Editing a minibinder against a DprA winged helix protein

The target is a DprA winged helix domain-containing protein from a Crocinitomicaceae bacterium.

Target sequence: MRSTPAREEYTDAAKFFLDEWPGILKNWGFTKTAGRLHGLLLISPKPMSSDELVATAGASRGSISTQITALESAGLVERLKLLGQRQQLFVALRDGEAIQTALASHLARRAIEPIVQLDQSLSAITETNDLPWYLAIHNLGITFNGGGETRRMKGP

Starting binder sequence: EGEEFQKEILQARTPQEAKKIILKFLIKILKAILDEVDDAAASPHHHHHHHHHHQVRKRLKKMLKALEKALEELEAQ

Computed backbone of the complex, before any changes:
Amino acid sequence: MRSTPAREEYTDAAKFFLDEWPGILKNWGFTKTAGRLHGLLLISPKPMSSDELVATAGASRGSISTQITALESAGLVERLKLLGQRQQLFVALRDGEAIQTALASHLARRAIEPIVQLDQSLSAITETNDLPWYLAIHNLGITFNGGGETRRMKGP
Amino acid sequence: EGEEFQKEILQARTPQEAKKIILKFLIKILKAILDEVDDAAASPHHHHHHHHHHQVRKRLKKMLKALEKALEELEAQ
């Protein structure tokens, strides 16, 4: 069991990642909860159980189950079934190219139809300036976030 | 494997380093999506959504430029 590091044990860079990653994935068609779970799993030193995710992310078991399924469907998270253990363990892909491929494929399948309709609406407001981080993330979210927290988008 | 995103984030010491790592990662993802869109548009099949592929490609290129500019500005700091 354990030990997922306490927040105080992470560097400021890791804390920044954990704080910002949920919003990035939300802008790509996941929920903030899914993004929080993915970020935690991604930098965790070992696989995490449902109980550890509940304790660390502060989300209900039902929400965690739903969001882990979405992450599995996108190819970002895998479930480990260990003999004799009641709780399943979860692990995120850690290879950067594998994560890039999974995210690119997920976004491409979800983005084509919504991007077309959204882009026509946003052509007049795509000026980006200043505050490079916020503007870069905001523009990314506008392009891919067709339904906010929606999981109802049919595949591509 | 070499380029694990996890390792880069854990090795970063400051939020500014994390921002750069995240931006570089997002740029690579957008390039991969753009390649997939370009591959679909290059198909000789008559796609009834050809103008939609052009609009998507144009938007993705705009976003890629914005991310690259943001990264360039952070690296100049």

All structures and binding effects described here are computed predictions, and none is measured in a laboratory.

The first mutant, with Ile29Tyr and Met63Ser in the binder, is predicted to weaken binding greatly. In the starting design, Ile29 sits on the binder's second helix among target Trp28, Gln100, Leu103 and Ala104, while Met63, on its third helix, lies against target Leu140 and Thr143. The mutant cannot be placed reliably on the target, so its contacts are unknown. Tyrosine may be too bulky, or serine may give up useful nonpolar surface.

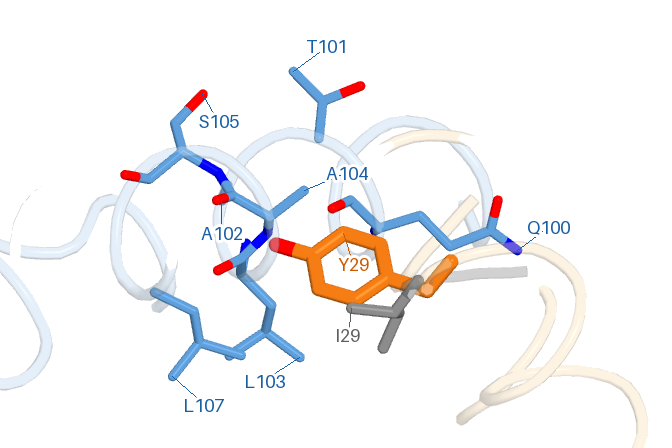
Ile29Tyr is overlaid on the earlier pose near target Gln100, Leu103 and Ala104, with the old side chain gray, the new one orange and target residues blue. These views use one predicted model apiece and draw its polar contacts as dashes; the description keeps to bonds found in a majority of the models.

With Glu1Asp, Glu3Lys, Ile22Gly and Glu36Asp, predicted affinity falls far below that of the starting design. Again no dependable complex emerges. Binder Ile22, on the second helix, normally rests against three target aromatics, Phe16, Phe17 and Trp133. Glycine removes that side chain and tends to destabilize helices, making it a plausible culprit. The other edited positions offer less, chiefly a backbone hydrogen bond from Glu3 to target Gly96.

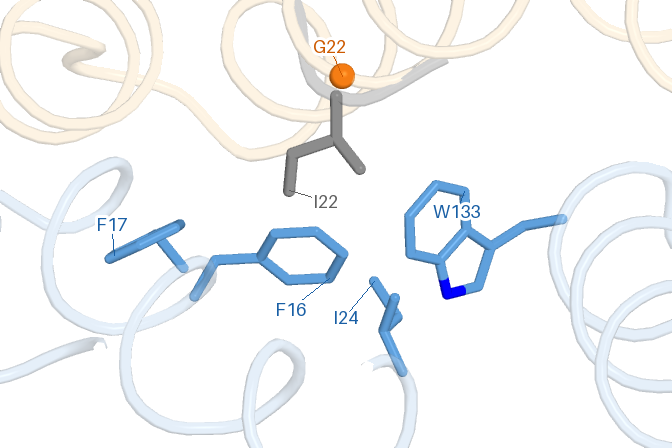
Ile22Gly is overlaid on the earlier pose beside target Phe16, Phe17 and Trp133.

Modeled next are Glu4Ser, Phe5Tyr, Leu26Arg and Gln55Asn, which appear to impair binding. On the binder's first helix, Tyr5 keeps phenylalanine's contacts with target Phe17, Trp21 and Leu42, adding Ile99 and a backbone hydrogen bond with Arg94. Binder Arg26, however, trades leucine's contacts with target Trp28 and Leu140 for Ile24, and the binder shifts off target Trp133. A charge in such nonpolar surroundings may be costly.

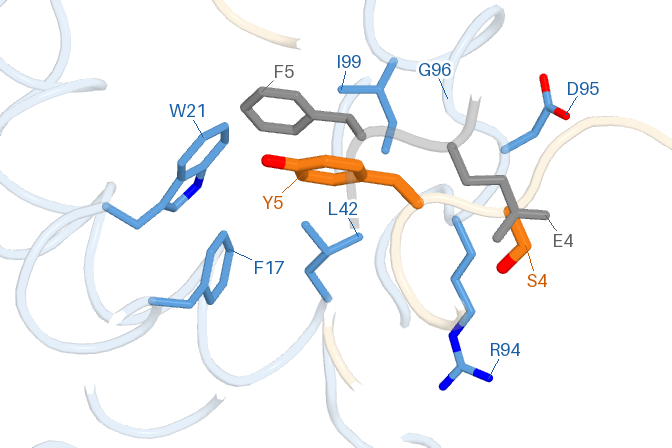
Phe5Tyr and Glu4Ser are shown with target Phe17, Trp21, Leu42 and Arg94.

The computed interface for Lys28Gln with Ile29Tyr is likely far worse than the starting one. Both original residues touch target Gln100, and the mutant has no trustworthy placement. Ile29Tyr has now fared badly with different companions, which suggests that its ring fits poorly where isoleucine sits. The starting sequence remains the best design so far.

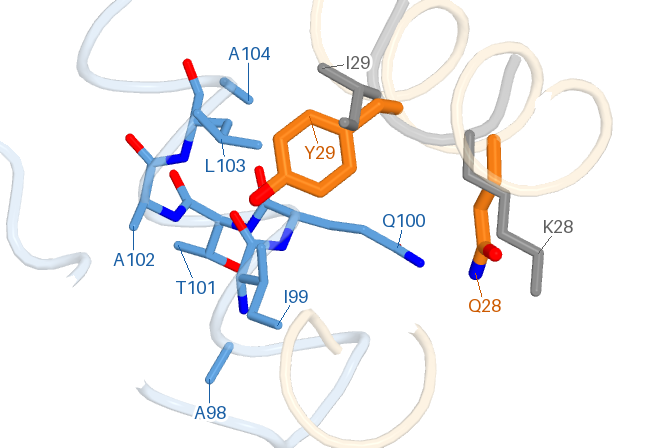
Ile29Tyr and Lys28Gln are overlaid on the earlier pose near target Gln100, Leu103 and Ala104.

His53Tyr and Leu60Phe, both on the binder's third helix, are predicted to strengthen binding. His53 has no stable partner, whereas Tyr53 reaches target Ile112 and Ile115. Leu60 only grazes target Phe144, whereas Phe60 settles against target Ala111. The larger rings plausibly cover more nonpolar surface, though their contributions cannot be separated. The binder also shifts, its second helix gaining contacts with target Ile24, Trp28 and Ala108 but leaving Trp133. Both edits are carried forward.

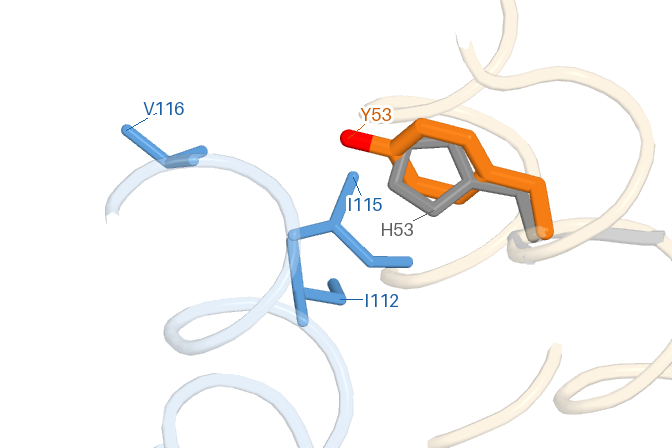
His53Tyr is shown near target Ile112 and Ile115, with the old binder overlaid on the new pose.

For Leu10Val, Ala18Asn, Leu67Tyr and Glu73Asp, expected affinity is sharply diminished versus the best design so far. The prediction settles on no clear arrangement. Beforehand, binder Leu10 touches target Tyr10 and binder Ala18 touches target Ala13, while the other two have no lasting contact. Valine may be too short, or asparagine too large and polar for a close approach between helices.

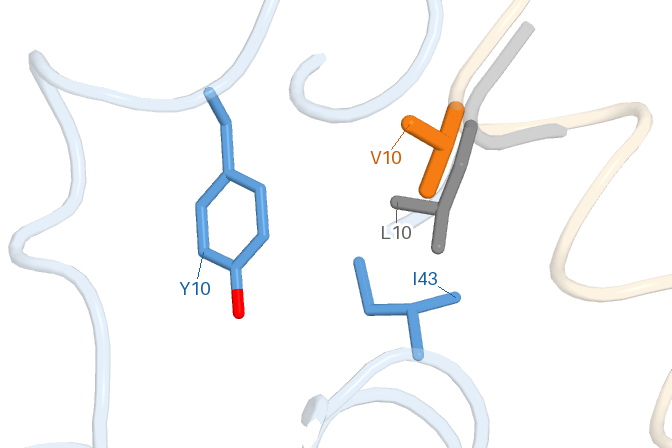
Leu10Val is overlaid on the earlier pose beside target Tyr10 and Ile43.

A mutant combining Lys19Pro, Ile29Lys, Ala32Met and Val37Ser appears, as modeled, to impair binding severely. No reliable complex is available, but the chemistry suggests several problems along the second helix. Proline can disrupt it where Lys19 meets target Phe16. Lys29 would bring a charge toward target Trp28 and Leu103, and Ser37 removes the nonpolar group that meets target Ile112.

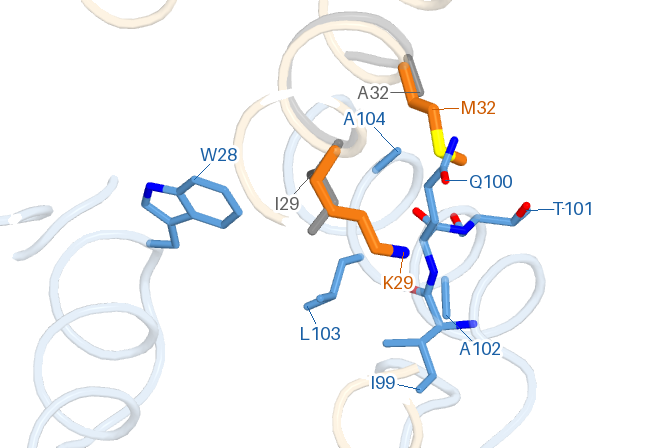
Ile29Lys and Ala32Met are overlaid on the earlier pose near target Trp28, Gln100, Leu103 and Ala104.

The predicted interface for Gly2Pro with Tyr53His is likely worse than that of the best design so far. The restored histidine only brushes target Ile112, where tyrosine covers both Ile112 and Ile115. This supports a role for the tyrosine without proving it, because Gly2Pro also loses a backbone hydrogen bond to target Gly96 and the binder moves.

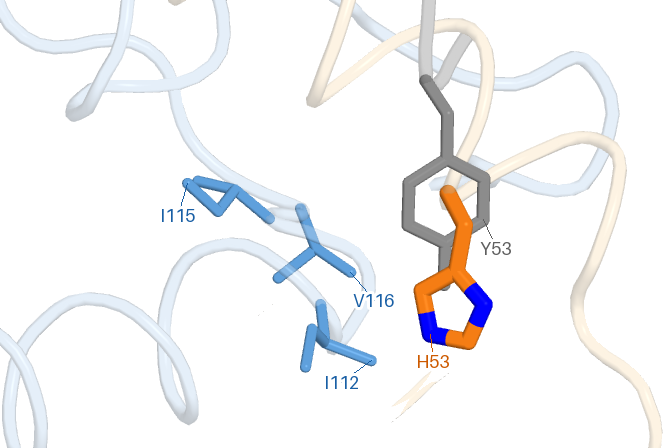
Tyr53His is shown with target Ile112, Ile115 and Val116.

Leu10Trp, Val56Ile, Arg59Gln and Phe60Ile in the binder are predicted to weaken binding greatly. Trp10 looks attractive, extending from target Tyr10 to Pro5, Thr11, Ala14 and Ile43, with a hydrogen bond to the Ile43 backbone. Binder Ile56 also reaches target Ile115. Yet position 60 loses target Ala111, and binder Gln6 stops resting against target Arg94. These losses do not clearly explain so large a drop, and the mutant shows that new contacts alone are a poor guide.

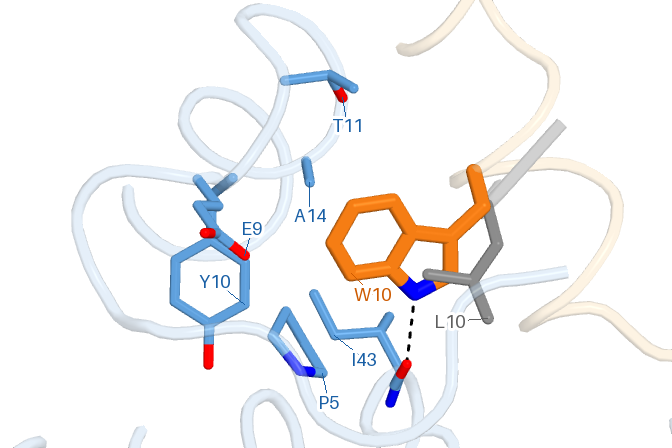
Leu10Trp is shown with target Pro5, Tyr10, Thr11, Ala14 and Ile43.

With Leu26Gly, Ala32Tyr, Tyr53Trp and Met63Asp, computed affinity is much lower than in the best design so far. Binder Leu26 lies against target Trp21, Ile24 and Trp28, whereas glycine keeps only a glancing contact with Trp28. Binder Trp53 loses tyrosine's hold on target Ile112 and Ile115, so a bigger ring need not reach more. Tyr32 does meet target Ala104 and Asp63 finds no partner, leaving the two depleted nonpolar patches as the likeliest explanation.

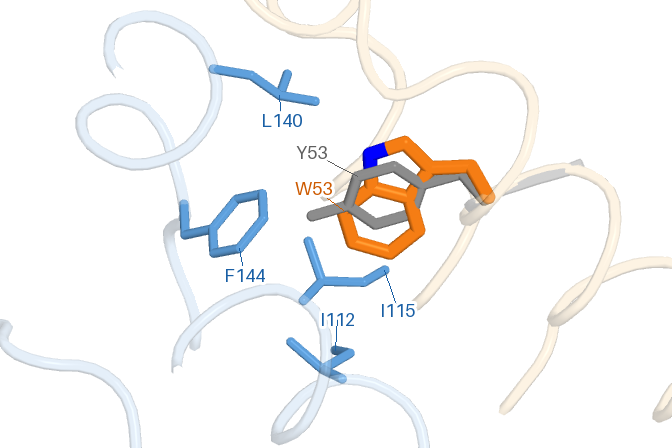
Tyr53Trp is shown with target Ile112, Ile115, Leu140 and Phe144, with the old binder overlaid on the new pose.

Thr14Ser and Lys24Arg, modeled together, appear to enhance binding. Their own contacts do not explain why: loop residue 14 skims target Ala13 before and after, and residue 24 has no steady partner in either form. The binder does shift, returning its Lys19, Ile22 and Leu23 to target Trp133 while giving up some contact with target Trp28, Ile112 and Ile115. Both edits join the best design so far.

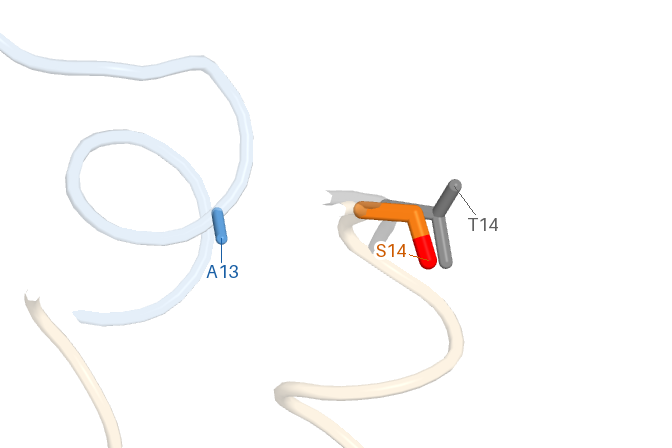
Thr14Ser is shown beside target Ala13, with the old binder overlaid on the new pose.

The modeled interface for Gly2Asn, Ile22Tyr, Ile29Ser and His49Tyr is likely far worse than that of the best design so far. The mutant's position on the target is uncertain. Gly2 and His49 have no steady contacts to lose, so suspicion falls on the isoleucine replacements. Tyr22 may crowd target Phe16, Phe17 and Trp133, while Ser29 may be too small and polar to fill the space by target Trp28 and Leu103.

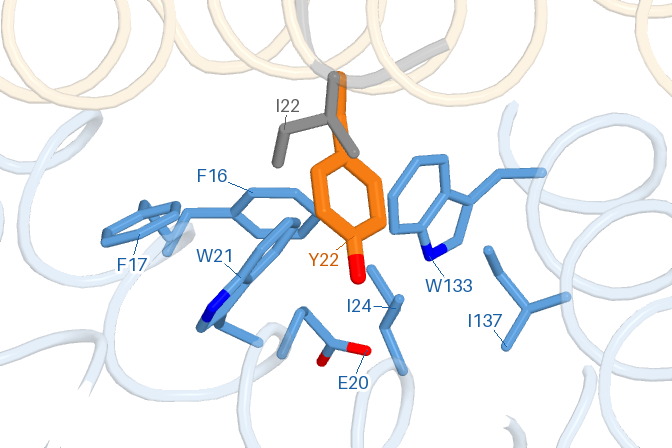
Ile22Tyr is overlaid on the earlier pose among target Phe16, Phe17, Trp21 and Trp133.

Glu4Phe, Lys19Arg, Leu23Arg and Ile33Ser in the binder are expected to weaken binding. Arg19 keeps target Phe16 but loses lysine's salt bridge to target Asp130, despite having the same charge. Binder positions 19, 22 and 23 all leave target Trp133. Ser33 still touches target Ala104 and Leu107 and adds hydrogen bonds to the backbone of Ala104 and Ala108, but these apparently do not make up for the losses.

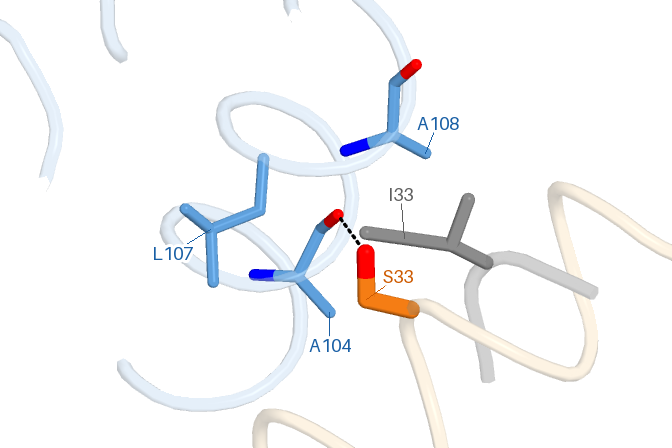
Ile33Ser is shown with target Ala104, Leu107 and Ala108.

For Phe5Met with Met63Phe, predicted affinity drops far below that of the best design so far. Met5 retains target Phe17, Trp21 and Leu42, although a flexible chain may fit those neighbors less well than a flat ring. Phe63 exchanges methionine's contacts with target Leu140, Thr143 and Phe144 for Asn139. Either edit, or both, could be responsible.

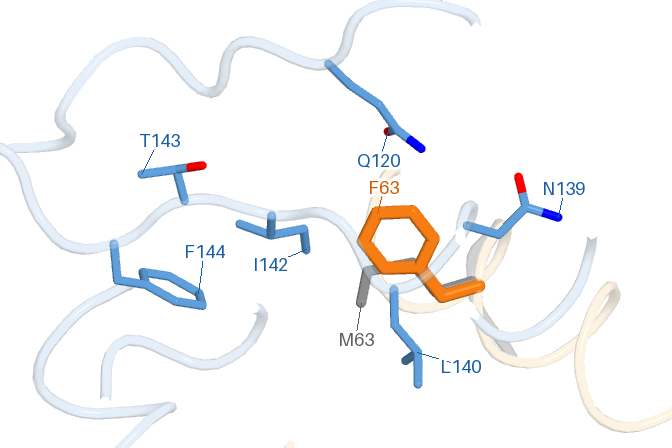
Met63Phe is shown with target Asn139, Leu140, Thr143 and Phe144.

Modeled in this case are Phe25Leu, Lys28Gly, Gln55Lys and Met63Glu, which appear to enhance binding. Leu25 keeps phenylalanine's target partners, Trp21, Gly96, Ile99 and Gln100, so a ring seems unnecessary there. Gly28 largely releases target Gln100, and Lys55 just reaches target Leu118. Glu63 moves to target Asn139, as Phe63 does, but also hydrogen bonds to the backbone of target Gly141, which may help. Elsewhere, binder Phe5 gains target Ile99 and a backbone hydrogen bond with target Arg94. All four edits are kept, with no single one earning the credit.

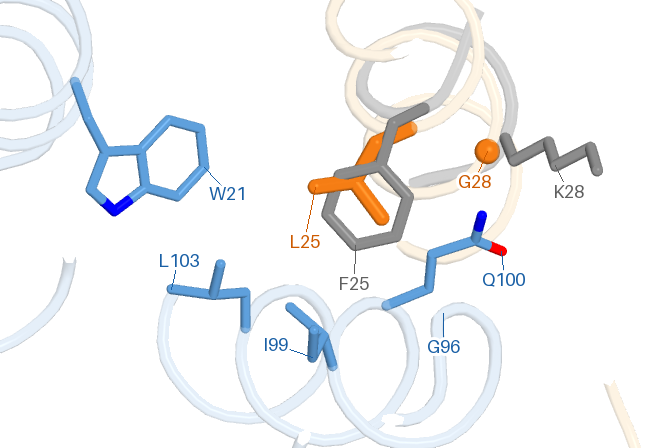
Phe25Leu and Lys28Gly are shown with target Trp21, Gly96, Ile99 and Gln100.

The computed interface for Ile9Trp with Ile22Phe is likely far worse than that of the best design so far. No credible placement results. Binder Ile9 ordinarily fits against target Ala14, Phe17 and Ile43, and binder Ile22 also touches Phe17, so two larger rings may overfill this region. Phenylalanine is nonpolar too, hinting that shape matters at position 22 as well as hydrophobicity.

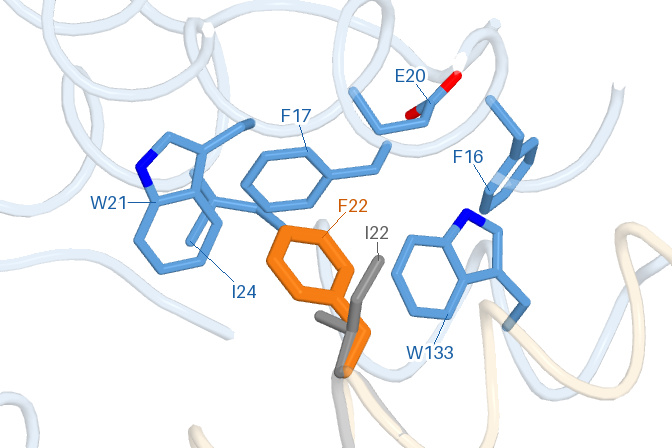
Ile22Phe is overlaid on the earlier pose among target Phe16, Phe17, Trp21 and Trp133.

The best design overall carries Thr14Ser, Lys24Arg, Phe25Leu, Lys28Gly, His53Tyr, Gln55Lys, Leu60Phe and Met63Glu. It is predicted to bind far better than the starting design, and its interface is modeled with confidence.

Final binder sequence: EGEEFQKEILQARSPQEAKKIILRLLIGILKAILDEVDDAAASPHHHHHHHHYHKVRKRFKKELKALEKALEELEAQ

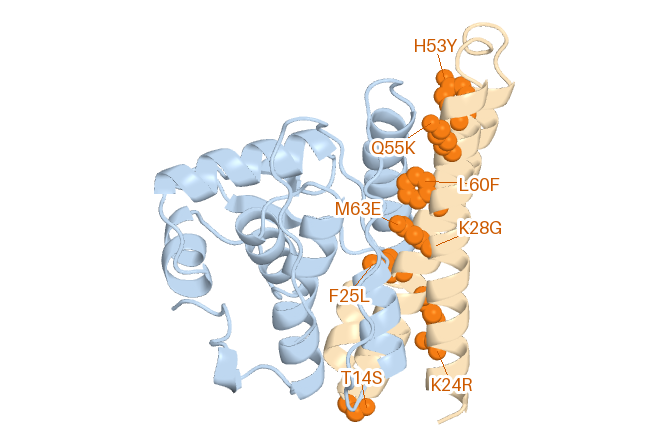
The final complex is shown with the target pale blue, the binder pale orange and side chains that differ from the start as orange spheres.

Against this target, the predictions favor a closely fitted, largely nonpolar face. On the binder's first helix, Phe5 and Ile9 cover target Phe17, Leu42 and Ile43, while Gln6 hydrogen bonds to the target backbone. On the second, medium aliphatic side chains at 22, 23, 25, 26, 29 and 33 run from target Phe16 and Trp133 past Trp21 and Trp28 to Leu107, and binder Lys19 pairs with target Asp130. On the third, they favor Tyr53 and Phe60 against target Ile112 and Ala111, and accommodate a hydrogen-bonding glutamate at 63.

The predictions disfavor mutants that replace binder Ile22 or Ile29 with tiny, polar or aromatic residues, put glycine or arginine at 26, or put proline in the second helix. Because every mutant combines edits, these preferences remain inferences, best supported at positions 22 and 29, where different replacements repeatedly accompany a large predicted loss.